An aspartate in a surface loop, next to a phenylalanine, marked the binding site on the target, an antibiotic biosynthesis monooxygenase from Micrococcales. The binder was an antibody Fv, numbered sequentially along each chain. All structures and outcomes described here were computed and remain untested by experiment.

Target sequence: MSVTAIATLTFKPECLEEAQEAVGRTLKFTRTFDGCLGVDVLIDRVDETRWLLVESWESAEHNAAYLSYRSSQGVKSELAPFLAGPPSVAKYDLSHV

Starting design: VH: EVQLQESGPSLVKPSQTLSLTCSVTGDSVTRGYWSWIRKFPGNKLEYMGYIDYGGNTYYHPSLKSRISITRDTSKNQHYLQLSSVTTEDTATYYCANRGYRYWGEGTLVTVSA VL: DIVLTQSPATLSVTPGDSVSLSCRASQSLVFLVHWYQQKSHESPRLLIKYAKKLESGIPSRFSGSGSGTDFTLSINSVETEDFGMYFCQQGIQKDRTFGGGTKLEIK

The predicted pose of the binder on its target:
């Protein structure tokens, strides 16, 4: 069953240009990872520091393997210097309602 | 129980299009991922690509100009087409699903003049 | 491109022997490798996911180990039904590259 992971990121306002570049590099890797169906980047129309990364995954297992891979590769996220606070991630099943 | 079965011609001439069918029972082709893999003489395996539940495809870059994977949801089948074949495309072709748990029996396709 | 090199190409053993099959990757897979068995005239069968996770229905004599670029499939006390081909596969990128295989055969 496919799964959608939505990450909410809030960036420091003075770091938006750097954040955009870092997100671009990060997602280039994510989009080629086995089981990734795609990632949409949404920027809040009112607060440009608030971003959503909407990740579609083939299964919860593929998403978990990706997260484990990321954790094993690095101590620090490339995005961490630019975040105003900790990111949040929520997971969803697709509904056909 | 999910079962997959390949069918199609066992002999194809060079420059023709190889066309194979995978018939699925026990699950719907509108769920998950449906893949094609081939095994060359000499036991080398190659992952060819997939079609997902929404009809989106991924193709191995080495095949991208020649491969097409499609489906017919009313027949619960998915299809492989490989154009402009050469003798190097002689292989046993398998269909498989979801994390490689279910595989078809495979069908040998020989490309020969 | 990720290249997986399996060794040895052929391994001749007597039933009851314990064996190890090697898979070496051209770049780190961390733990993202899968192992398959293919007996004569059969389709491949998934044995192990993510280096160490034994698939349901696979005998406990099979195990996986390793990380980074070096991975091992171990069979404790080979049985006659275990003879055949063994393949590793990378699970990091969508092209899902396979190794060249190791043939396990009776001595």
């Amino acid at each position: 069953m496919s799964v959608t992971a939505i990450a909410t990121l809030t960036f420091k306002p003075e770091c938006l240009e750097e954040a955009q570049e870092a997100v671009g590099r990060t997602l280039k890797f994510t989009r080629t990872f086995d089981g990734c169906l795609g990632v949409d980047v949404l920027i809040d129309r009112v607060d440009e520091t608030r971003w959503l990364l909407v990740e579609s995954w083939e299964s919860a297992e593929h998403n978990a393997a990706y997260l484990s891979y990321r954790s094993s590769q690095g101590v620090k996220s490339e995005l961490a210097p630019f975040l105003a606070g900790p990111p949040s991630v929520a997971k969803y099943d697709l509904s056909h309602v | 129980e999910v079962q997959l079965q390949e069918s199609g011609p066992s002999l194809v001439k060079p420059s023709q299009t190889l066309s194979l069918t995978c018939s699925v029972t026990g699950d719907s082709v509108t769920r998950g991922y449906w893949s094609w893999i081939r095994k060359f003489p000499g036991n080398k395996l190659e992952y060819m690509g997939y079609i997902d539940y929404g009809g989106n495809t991924y193709y191995h870059p080495s095949l991208k100009s020649r491969i097409s994977i499609t489906r017919d949801t009313s027949k619960n089948q998915h299809y492989l087409q490989l154009s402009s074949v050469t003798t190097e495309d002689t292989a046993t072709y398998y269909c498989a699903n979801r994390g490689y748990r279910y595989w078809g029996e495979g069908t040998l396709v020989t490309v020969s003049a | 491109d990720i290249v997986l090199t399996q060794s040895p190409a052929t391994l001749s053993v007597t039933p009851g022997d314990s064996v190890s099959l090697s898979c070496r990757a051209s770049q780190s897979l961390v733990f993202l490798v899968h192992w398959y068995q293919q007996k004569s005239h059969e389709s491949p069968r998934l044995l192990i996911k993510y280096a160490k996770k034994l698939e349901s229905g696979i005998p406990s004599r099979f195990s996986g180990s390793g990380s980074g670029t070096d991975f091992t499939l171990s069979i404790n006390s080979v049985e006659t039904e275990d003879f055949g081909m063994y393949f590793c596969q990378q699970g990091i990128q969508k092209d899902r590259t396979f190794g060249g295989g190791t043939k396990l055969e009776i001595k």

Initially, light-chain Arg96 formed salt bridges with that aspartate, target Asp34, and with target Glu58. The light-chain loops also covered target Phe33 and Tyr69, while the heavy chain met target Leu37. This Fv served as the first working design.

Judged against it, the light-chain p.Tyr50His and p.Gln93Lys mutant had a looser predicted hold on the target. Tyr50, in CDR-L2, had rested against target Glu61 and Ala65, whereas Gln93, in CDR-L3, had only grazed target Thr32 and Asp34. The mutant could not be placed reliably, and neither mutation could be blamed alone.

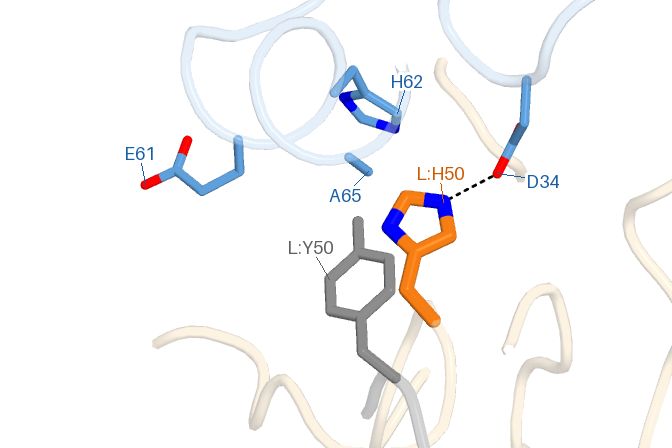
Light-chain p.Tyr50His is shown with the old side chain gray, the new one orange, and target Asp34, Glu61, His62 and Ala65 blue. Each close-up shows one of several predicted models, with close polar atoms joined by dashes; the text counts only contacts that most of the models share.

Set beside the working design, light-chain p.Gly91Ala was predicted to bind more weakly. This CDR-L3 glycine had lightly touched target Asp34. No dependable pose emerged, but the loop may have lacked room for a methyl group.

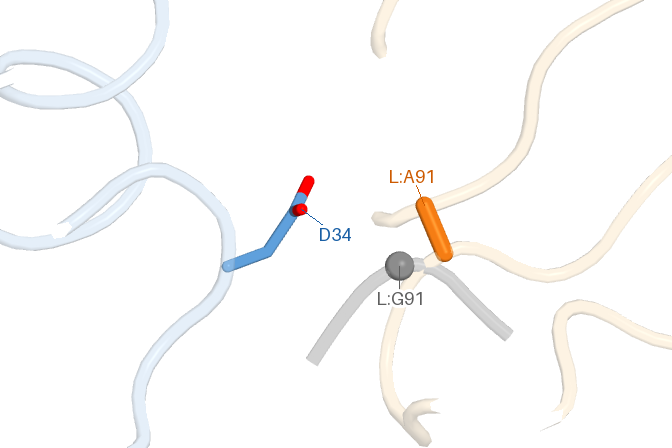
Light-chain p.Gly91Ala is shown with target Asp34.

Heavy-chain p.Tyr33Val and p.Asp52Gln were evaluated together, and the result was a far tighter predicted binder. In CDR-H1, Val33 kept the tyrosine's contacts with target Leu37 and Glu58, while position 52, in CDR-H2, still only brushed Leu37. Heavy-chain Arg31 gained packing against target His96. The smaller valine may have let the loop settle better, although its effect was not isolated. Both mutations entered the working design.

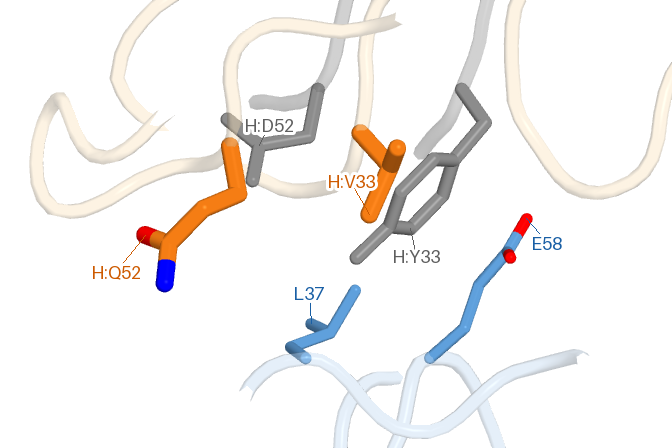
Heavy-chain p.Tyr33Val and p.Asp52Gln are shown with target Leu37 and Glu58.

Against this updated design, the modelled hold of heavy-chain p.Arg31Gln with light-chain p.Arg96His was looser. Gln31 preserved CDR-H1's hydrogen bond and packing with target His96. The new CDR-L3 histidine hydrogen-bonded to target Asp34, but the salt bridges to Asp34 and Glu58 disappeared, suggesting that this acidic pair preferred a full positive charge.

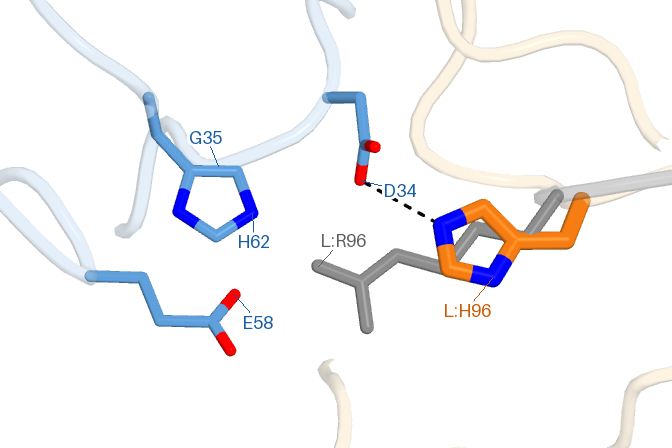
Light-chain p.Arg96His is shown with target Asp34, Gly35, Glu58 and His62.

The heavy-chain p.Gln52Met and light-chain p.Lys49Arg mutant was expected to bind more weakly than the working design. Met52 made fuller contact with target Leu37, and Arg49, in the framework, retained the salt bridge to target Glu61. These contacts did not explain the decline.

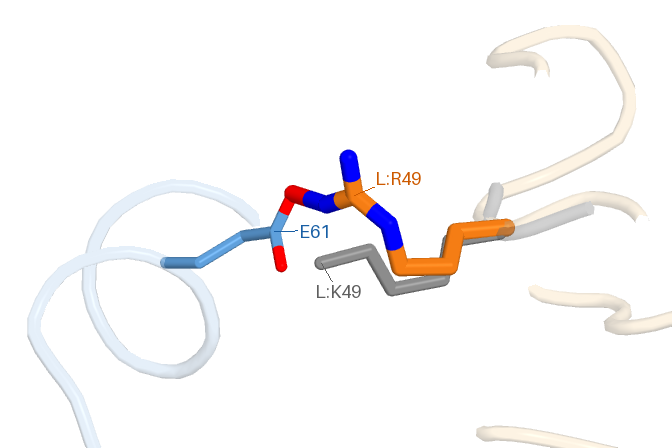
Light-chain p.Lys49Arg is shown with target Glu61.

Heavy-chain p.Val33Leu and p.Gly99Asp produced a looser predicted binder. Leu33 still lay against target Leu37 and Glu58. In CDR-H3, Gly99 had made a backbone hydrogen bond to target Glu58, whereas Asp99 put a probably repulsive negative charge near target Glu58 and Glu61. Light-chain Leu32 gained contact with target Ala65, but light-chain Lys49 lost its packing against target Glu61.

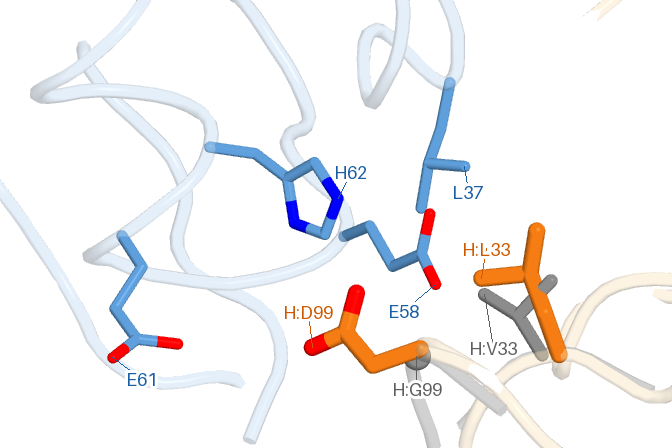
Heavy-chain p.Val33Leu and p.Gly99Asp are shown with target Leu37, Glu58, Glu61 and His62.

With heavy-chain p.Tyr50Phe and light-chain p.Leu32Val, the computed hold was looser than the working design's. Either CDR-H2 ring contacted target Leu37. In CDR-L1, however, Val32 lost the leucine's contacts with target Phe33 and Tyr69, presumably being too short to reach them. A backbone hydrogen bond between light-chain Lys94 and target Thr32 also disappeared.

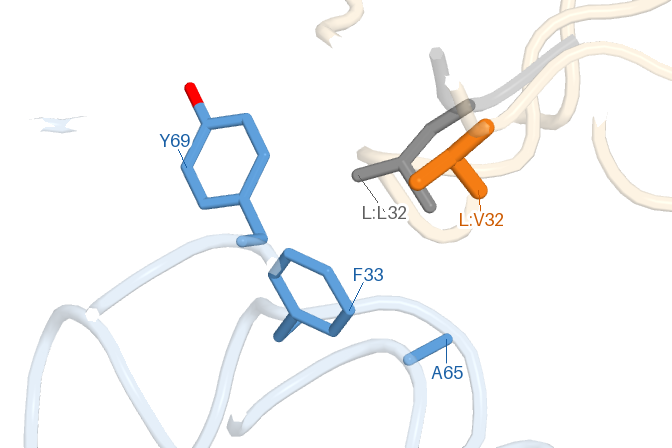
Light-chain p.Leu32Val is shown with target Phe33, Ala65 and Tyr69.

Compared with the working design, light-chain p.Lys49Tyr with p.Lys94Thr gave weaker predicted binding. Tyr49 replaced the salt bridge to target Glu61 with a hydrogen bond. Lys94, in CDR-L3, had hydrogen-bonded to the backbone of target Arg31, Thr32 and Cys36; the shorter threonine merely skimmed Thr32. Perhaps because these anchors were lost, the Fv shifted. The heavy chain gained contacts around target Leu37 and Gly38 but lost the packing made by its Arg31 and Val33.

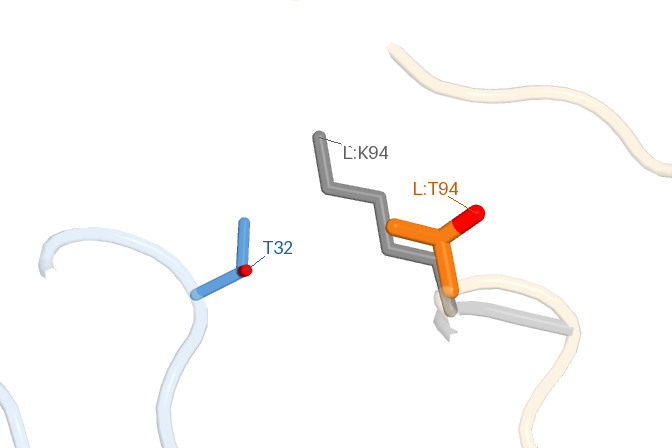
Light-chain p.Lys94Thr is shown with target Thr32, the earlier binder superimposed on the mutant's pose.

Light-chain p.Ala51Ile was evaluated next and yielded a far looser predicted binder. This CDR-L2 alanine had no persistent target contact, and the mutant's placement was uncertain. Contacts offered no explanation, though the added bulk might have disturbed neighbouring loops.

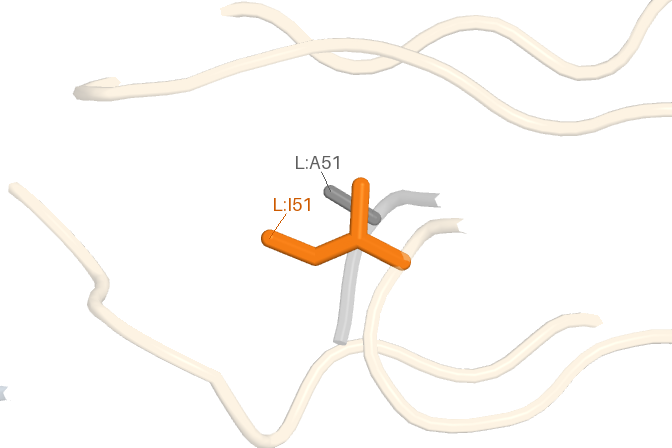
Light-chain p.Ala51Ile is shown with the mutant superimposed on the earlier pose.

Judged against the working design, the predicted hold of heavy-chain p.Arg98Tyr with p.Gly99Arg was neither clearly firmer nor looser. In CDR-H3, position 98 went from no lasting contact to grazing target Glu58, while position 99 exchanged its hydrogen bond to Glu58 for packing against target Met1. Gains and losses may have cancelled, and neither mutation was retained.

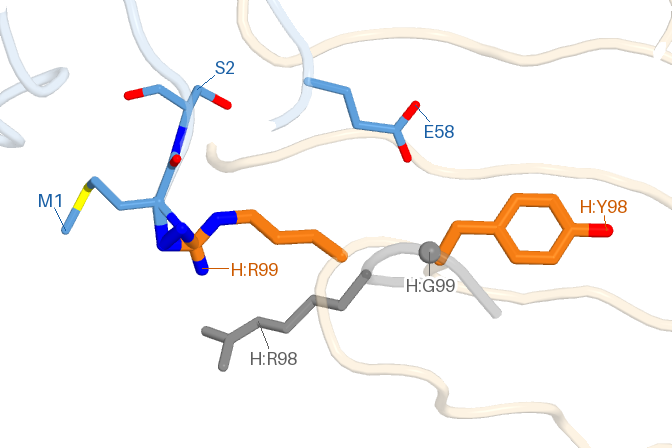
Heavy-chain p.Arg98Tyr and p.Gly99Arg are shown with target Met1, Ser2 and Glu58.

The light-chain p.Leu32Trp and p.Arg96Ala mutant was predicted to bind far more weakly than the working design, and it had no trustworthy pose. Alanine could not reproduce the salt bridges to target Asp34 and Glu58, and tryptophan may have crowded target Phe33 and Tyr69, where leucine had fitted. Their effects were not separated.

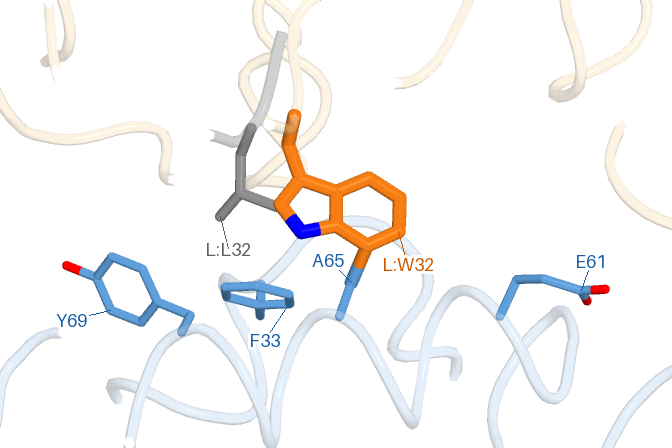
Light-chain p.Leu32Trp is shown with target Phe33, Glu61, Ala65 and Tyr69.

Heavy-chain p.Gly32Gln, evaluated alone, gave a looser modelled binder. The glycine's marginal contact with target Ser2 vanished, and glutamine made no stable replacement. CDR-H1 may have depended on glycine's small size or backbone freedom.

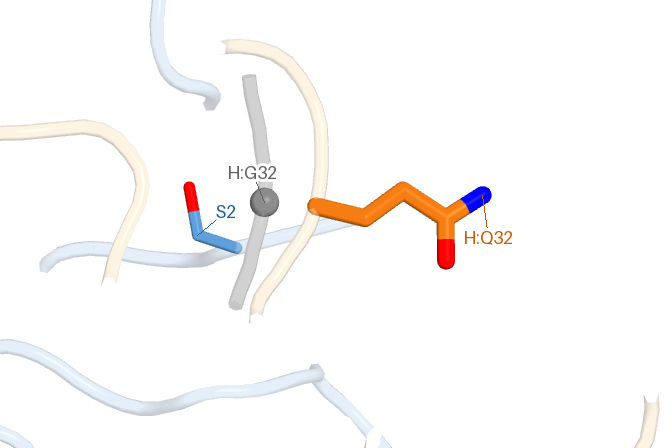
Heavy-chain p.Gly32Gln is shown with target Ser2.

Relative to the working design, light-chain p.Ile92Leu had a firmer predicted hold. This CDR-L3 position kept its packing against target Phe33 and Tyr69 and its backbone hydrogen bond with target Asp34, while light-chain Phe31 gained contact with target Ala65. Moving the side-chain branch away from the backbone plausibly improved the fit against the aromatic rings. The mutation joined the working design.

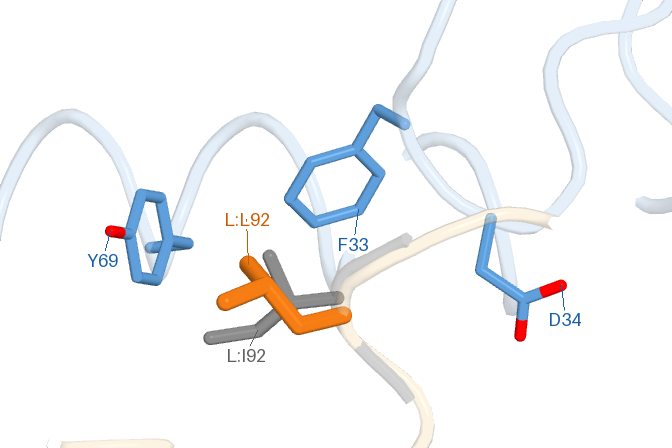
Light-chain p.Ile92Leu is shown with target Phe33, Asp34 and Tyr69.

Versus that design, heavy-chain p.Gln52Asp with light-chain p.Gly91Ala was expected to bind more weakly. The restored Asp52 met target Leu37 more fully, but Ala91 lost the glycine's faint contact with target Phe33, and light-chain Lys94 no longer packed against target Thr32. This agreed with the earlier result for p.Gly91Ala alone, leaving the role of Asp52 unresolved.

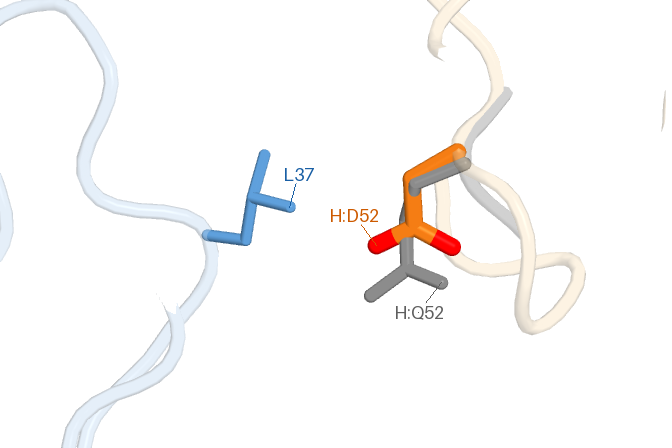
Heavy-chain p.Gln52Asp is shown with target Leu37.

Evaluation of heavy-chain p.Arg31Gly gave a looser predicted binder than the working design. Arginine had both hydrogen-bonded to and leaned against target His96, which glycine scarcely reached. A long polar side chain thus appeared useful here.

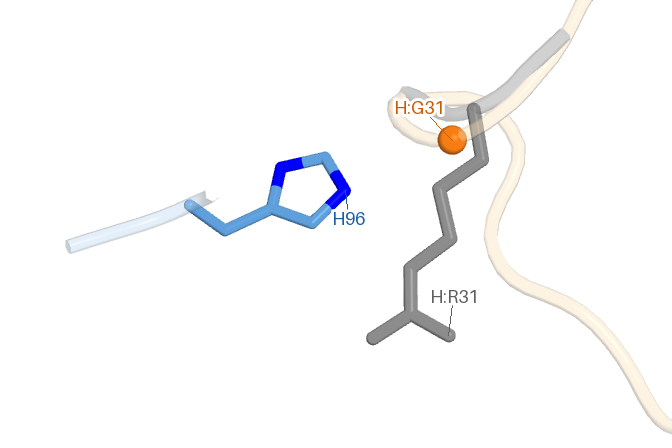
Heavy-chain p.Arg31Gly is shown with target His96.

The best design carried heavy-chain p.Tyr33Val and p.Asp52Gln with light-chain p.Ile92Leu. It had a confidently modelled interface and was predicted to bind far more tightly than the starting Fv.

Final design: VH: EVQLQESGPSLVKPSQTLSLTCSVTGDSVTRGVWSWIRKFPGNKLEYMGYIQYGGNTYYHPSLKSRISITRDTSKNQHYLQLSSVTTEDTATYYCANRGYRYWGEGTLVTVSA VL: DIVLTQSPATLSVTPGDSVSLSCRASQSLVFLVHWYQQKSHESPRLLIKYAKKLESGIPSRFSGSGSGTDFTLSINSVETEDFGMYFCQQGLQKDRTFGGGTKLEIK

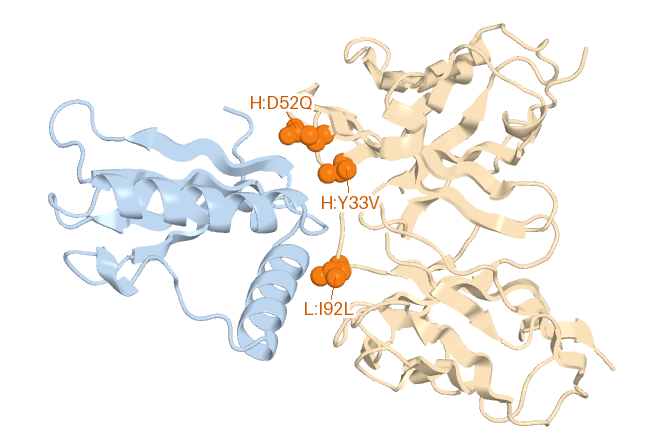
The final complex is shown with the target pale blue, the binder pale orange, and side chains differing from the start as orange spheres.

Overall, the predictions favored positive charges facing the target's acids: light-chain Arg96 at target Asp34 and Glu58, and light-chain Lys49 at target Glu61. They also favored light-chain Lys94 along the target loop's backbone, and leucines at light-chain positions 32 and 92 against target Phe33 and Tyr69, flanked by aromatic light-chain Phe31 and Tyr50. The preferred heavy chain placed compact Val33 and aromatic Tyr50 and Tyr53 on target Leu37, with its long, polar Arg31 reaching target His96. Although paired mutations left some individual effects uncertain, the predictions argued against removing the salt bridges, adding an acid at heavy-chain position 99, resizing light-chain Leu32, or enlarging heavy-chain Gly32, light-chain Ala51 or light-chain Gly91.